# Designing a minibinder for a NarL/FixJ response regulator

The target is a NarL/FixJ family DNA-binding response regulator from the Terrabacteria group.

Target sequence: MRVLIVDDQVLLRHGLRKLLEFEDGVEVAGDVGDGLEALDFLAGAAGRGALPDVALVDARMPRMDGLSLIGRMRREYPDVPAIVLTTFDDDDVIFGCLRAGARGHLLKDVPPEELVSALRRVARGETVLGAAAAERLVASLGASGEPVPEPDGGAAGPRSGGGSGAAAESPLSDREWEVARMIGRGATNREIARGLFITDGTTRNHVTNILRKLGLRDRTRLALWVRERDAGEGRRDA

Starting binder: SSPIEELIELLEAAIDILDEVDSLPYEDYRSGRFILRFILRNVERMKDEGMEESKIEEIMEYVEEFIRLLEEKRR

Every structure and effect on binding here is a computer prediction, not a measurement.

## 1. What do R37D and F38I do together?

On binder helix 2, R37 touches target T199, and F38 rests against target L16, L19, L20 and P112. The pair is predicted to be severely damaging. D37 meets target P112, I38 loses target L20, and the binder shifts, pulling helix 1 off target F22. Either change could be responsible.

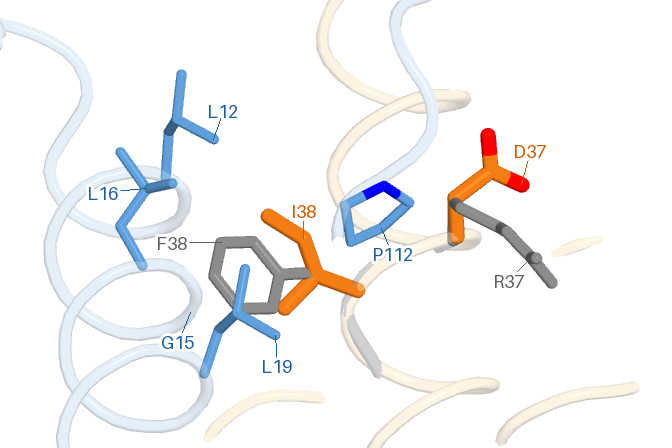
F38I and R37D near target L16, L19 and P112, with the old binder overlaid on the new pose; old side chains are gray, new ones orange and target residues blue. In every panel, a dashed line is a polar contact in that particular model; the discussion ignores those that don't recur across predictions.

## 2. What about F38I alone?

This step replaces only the binder ring that spans target L16, L19, L20 and P112. It underperforms badly in silico. I38 reaches target G15, L16 and L19 but misses L20 and P112. The shorter, branched side chain probably cannot fill this hydrophobic patch.

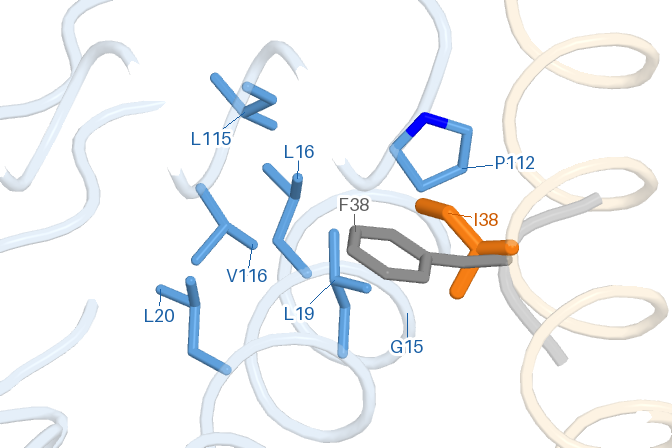
F38I beside target L16, L19, L20 and P112.

## 3. How do I17H and S31K fare?

Binder I17, on helix 1, leans on target L11. Binder S31, on helix 2, hydrogen-bonds to target Q9 and K108 and touches L12. The variant falls far below the baseline in silico, with no reliable pose. Lysine may crowd the serine's site and repel target K108, or histidine may suit the leucine poorly.

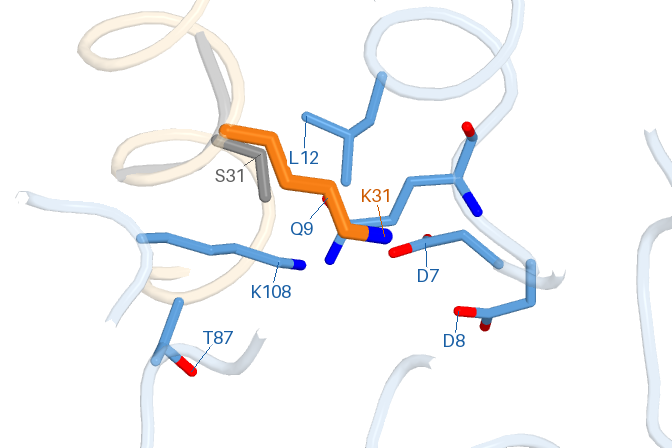
S31K near target Q9, L12 and K108, with the variant overlaid on the earlier pose.

## 4. What happens with I35Q and R41A?

On binder helix 2, I35 nestles among target L12, G15, L16 and L19, while R41 forms salt bridges with target E23 and E113 and touches P112. Together the changes are predicted to be highly damaging, and no dependable binding mode emerges. A polar amide among leucines is a plausible cause, though alanine's lost reach could also matter.

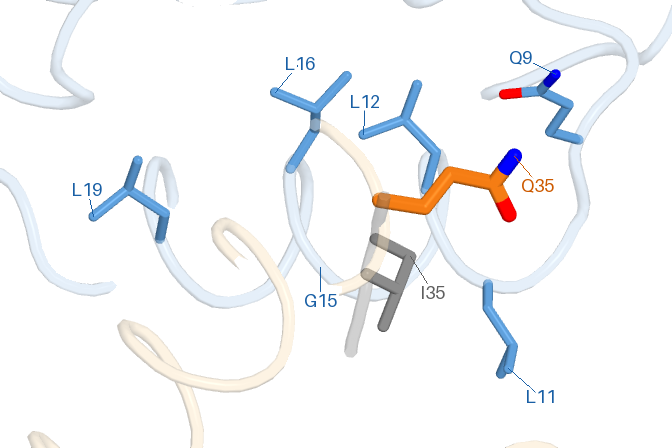
I35Q among target L12, G15, L16 and L19.

## 5. And with D28V and R41Y?

Binder D28, early in helix 2, hydrogen-bonds to target Q9, and binder R41 pairs with target E23 and E113. This combination outperforms the baseline in silico and replaces it. V28 only grazes target Q9 and L11, while Y41 lies against target P112 and E113 without the salt bridges. A ring may suit the proline surface, but neither change can be credited separately.

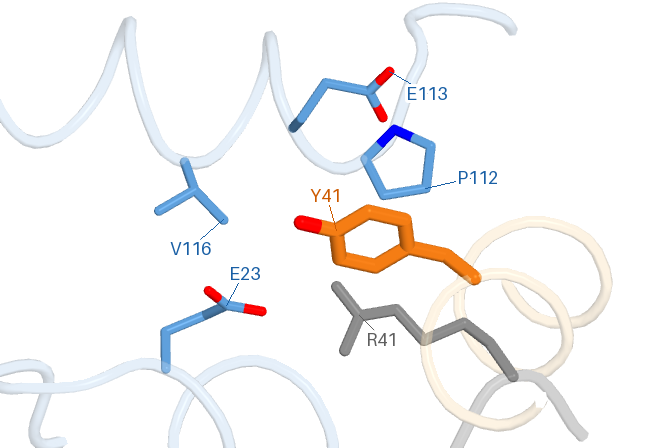
R41Y beside target E23, P112 and E113.

## 6. What does A13E do?

Binder A13, on helix 1, has no consistent contact with the target. The change is predicted to be advantageous and joins D28V and R41Y in the baseline. E13 touches and hydrogen-bonds to target H14, so the gain probably comes from reaching a polar partner that alanine cannot.

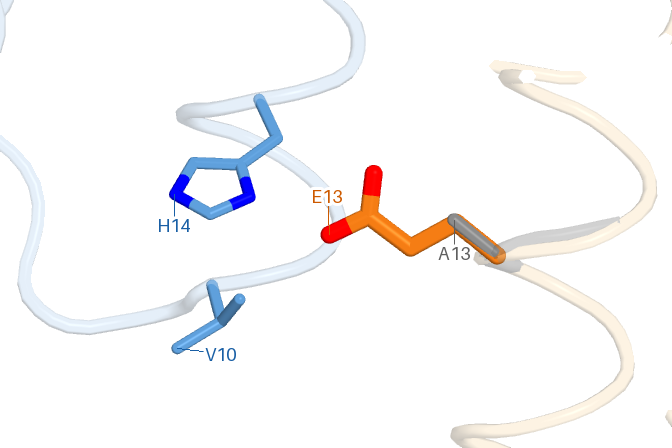
A13E near target V10 and H14, with the old binder overlaid on the new pose.

## 7. How does Y26E combine with I35A?

On binder helix 2, Y26 makes no lasting target contact, whereas I35 sits against target L12, G15, L16 and L19. The pair underperforms heavily in silico and cannot be placed with confidence. Alanine would likely leave a gap among the leucines, although this step alone cannot separate the changes.

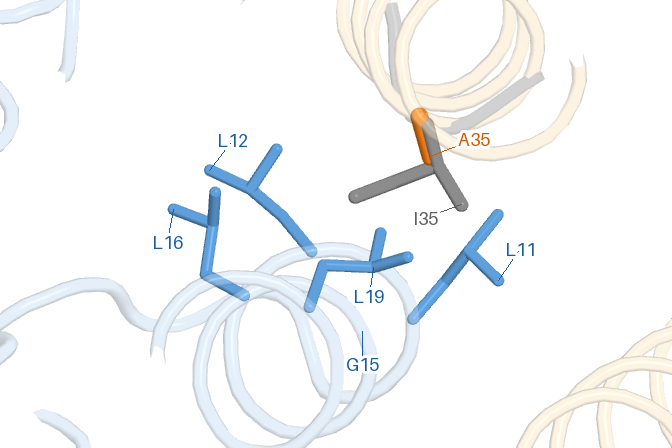
I35A near target L12, L16 and L19, with the variant overlaid on the earlier pose.

## 8. What follows from the charge swaps E6K and R37E?

In the baseline, binder E6, on helix 1, forms a salt bridge with target K18 and touches F22. Binder R37 hydrogen-bonds to the backbone of target D109. The swaps are predicted to be tolerated, with no gain, so the baseline stays. K6 still touches target F22, and E37 just brushes target P112. Both lost polar contacts seem dispensable, unless the changes offset each other.

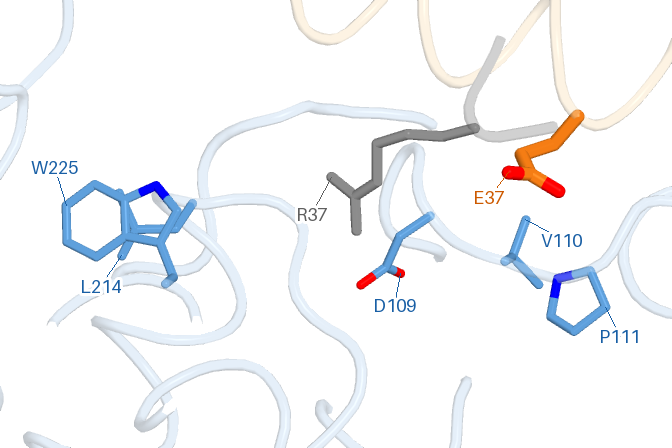
R37E near target D109, V110 and P111.

## 9. How does F38I behave in the present baseline?

Binder F38 still covers target L16, L19, L20 and P112. Isoleucine is again predicted to be very damaging. It misses target L20 and P112, and binder E9 loses its salt bridge to target K18 as the pose moves. The earlier gains apparently cannot compensate for the ring.

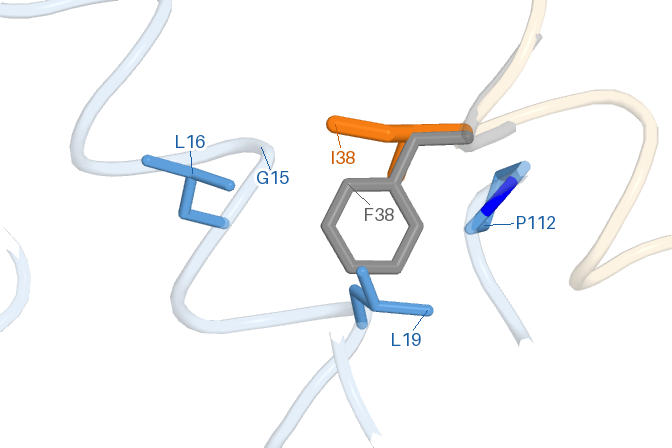
F38I near target L16, L19 and P112, with the old binder overlaid on the new pose.

## 10. What if L10I accompanies F38I?

Binder L10, on helix 1, touches target G15 and L19, sharing the latter with binder F38. In silico, the double change underperforms by a wide margin. I10 moves to target H14 and K18, and I38 touches only target G15 and L19. The missing ring probably suffices to explain the result.

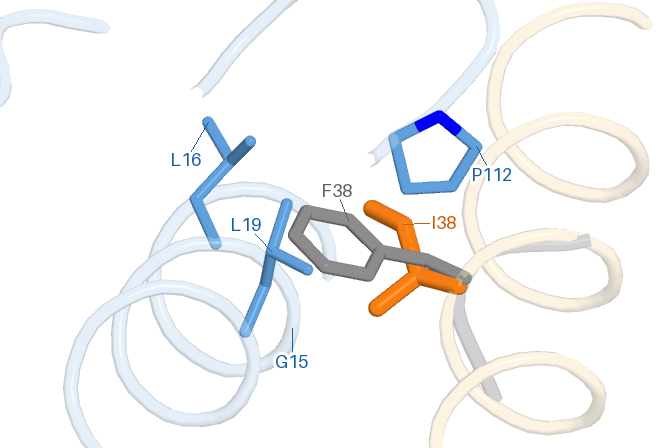
F38I near target G15, L16 and L19, with the old binder overlaid on the new pose.

## 11. And L10I by itself?

Only the binder leucine against target G15 and L19 changes. This is predicted to be tolerated, and the baseline is unchanged. I10 touches target K18 and L19, while binder E6 loses its salt bridge. A similar hydrophobic side chain seems adequate, which points to F38I as the problem in step 10.

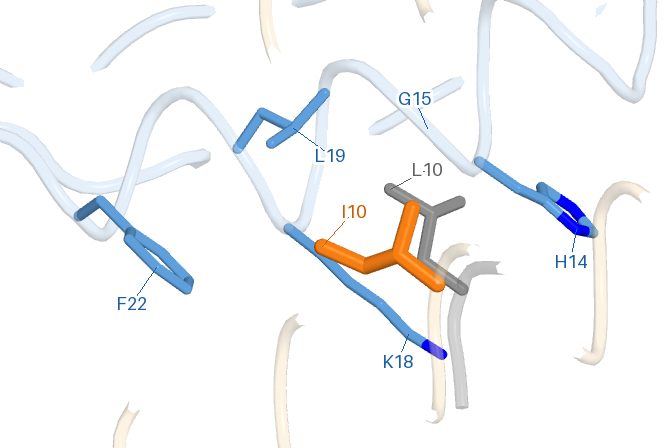
L10I beside target G15, K18 and L19.

## 12. What does A14R bring?

Binder A14, on helix 1, makes only glancing contact with target L11. Arginine is predicted to be strongly damaging. It finds no stable partner, and the binder repositions: its E6 and L7 leave target F22, and its I59 arrives there. The long, charged side chain may not fit the original arrangement.

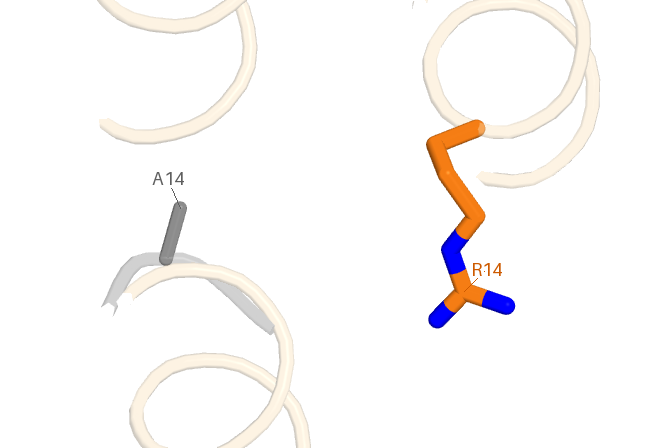
A14R, with the old binder overlaid on the new pose and no target residue close enough to show.

## 13. What comes of V28Y?

Binder V28 lightly brushes target Q9. Tyrosine performs about level with the baseline in silico and is not kept. Y28 makes fuller contact with target Q9, but this apparently adds little, suggesting a permissive position at the edge of the interface.

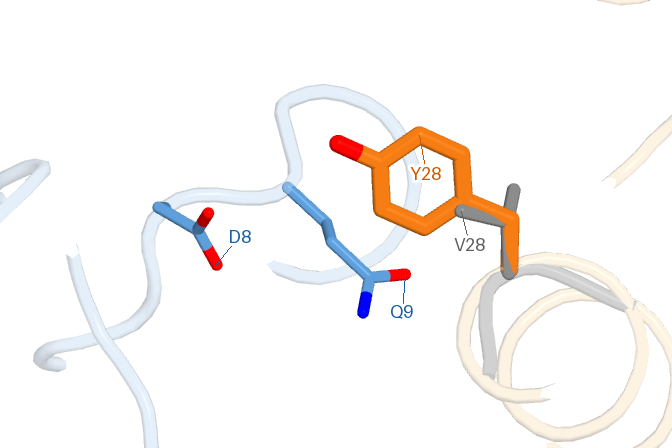
V28Y near target D8 and Q9, with the old binder overlaid on the new pose.

## 14. What does Y26E do alone?

Binder Y26 has no regular partner on the target. The change is predicted to be tolerated but brings no advantage, so the baseline holds. E26 touches target F88, while binder S31 loses its hydrogen bond to target K108. This neutral result implicates I35A in step 7.

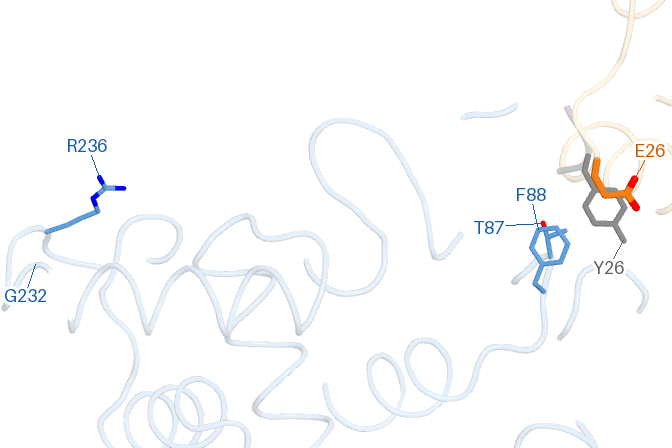
Y26E near target T87 and F88.

## 15. How do R30T and I35A fare together?

On binder helix 2, R30 skims target T87 and D109, and I35 lies against target L12, G15, L16 and L19. The variant underperforms drastically in silico, without a trustworthy pose. R30T is never tested alone, but the resemblance to step 7 suggests lost hydrophobic bulk at position 35.

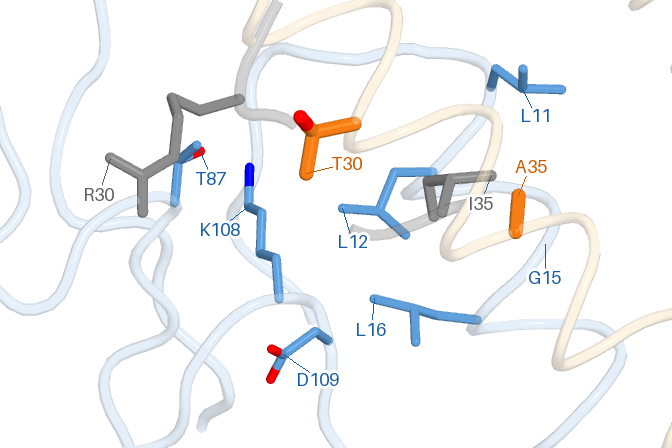
I35A and R30T near target L12, L16, T87 and D109.

## 16. What about R30T with F38I?

Binder R30 has just its faint contacts with target T87 and D109, while binder F38 spans target L16, L19, L20 and P112. A large loss in binding is predicted. T30 settles against target T87, but I38 reaches only target G15 and L19. As with every F38I variant, poor filling of the patch is the likely reason.

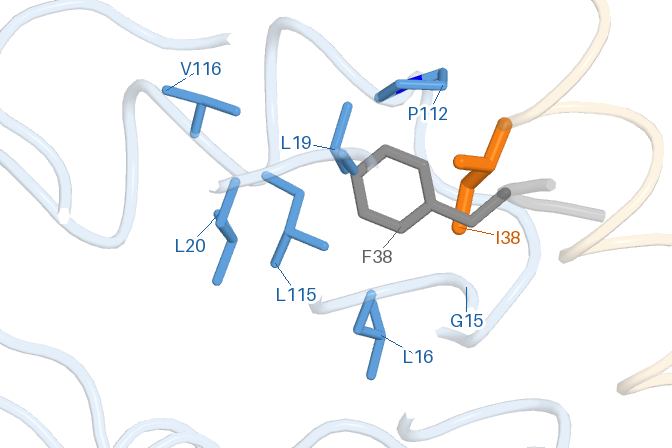
F38I beside target G15, L16, L19 and L20.

## 17. What do F34M and N42L do?

On binder helix 2, F34 contacts target L12, L85, K108, V110 and L115, and N42 touches target F22. The pair is predicted to be very damaging and is dropped. M34 loses target V110 and L115, L42 adds target L19, and binder helix 1 slips off target F22. Methionine may underfill the pocket, though N42L could contribute.

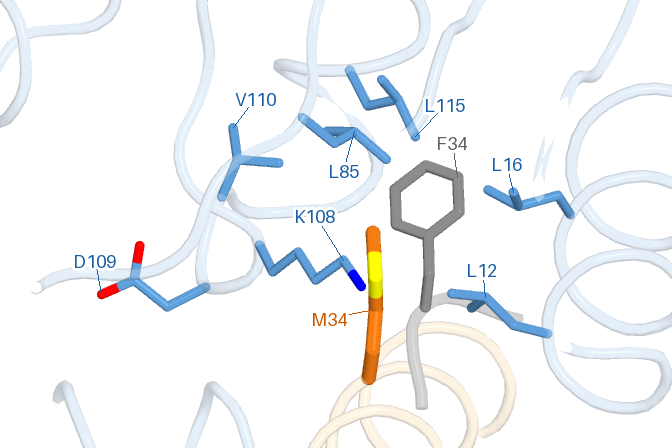
F34M among target L12, L85, V110 and L115.

## What does this target want from a binder?

The best design carries A13E, D28V and R41Y. It outperforms the start in silico, with a confidently predicted interface.

Final binder: SSPIEELIELLEEAIDILDEVDSLPYEVYRSGRFILRFILYNVERMKDEGMEESKIEEIMEYVEEFIRLLEEKRR

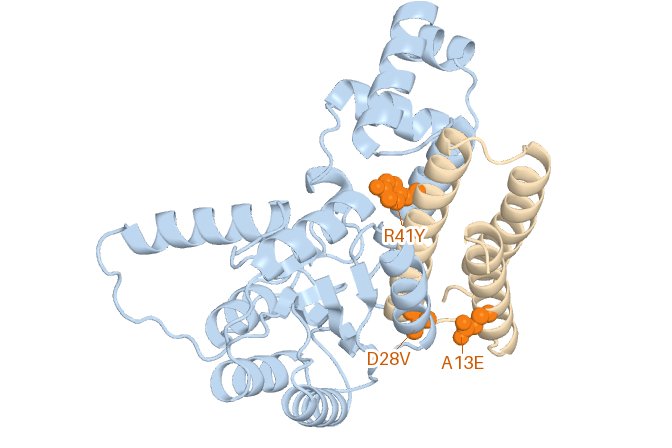
The final complex, with the target pale blue, the binder pale orange and side chains that differ from the start as orange spheres.

The predictions favor a hydrophobic core on binder helix 2: F38 against target L16, L19, L20 and P112, I35 among target L12, L16 and L19, and F34 reaching target L85, V110 and L115. The evidence is strongest for F38, since positions 34 and 35 change only in pairs.

Around that core, they favor glutamate at binder position 13 for target H14, and V28 together with Y41, whose ring meets target P112. Binder position 10 accepts leucine or isoleucine. Small, polar S31 and hydrophobic I17 seem worth keeping, although they are only tested together. Binder positions 26 and 28, and 6 and 37 jointly, allow variation.

The predictions argue against isoleucine at binder position 38, alanine or glutamine at 35, and arginine at 14. None of the accompanying changes tried at the edges makes up for a smaller or more polar core.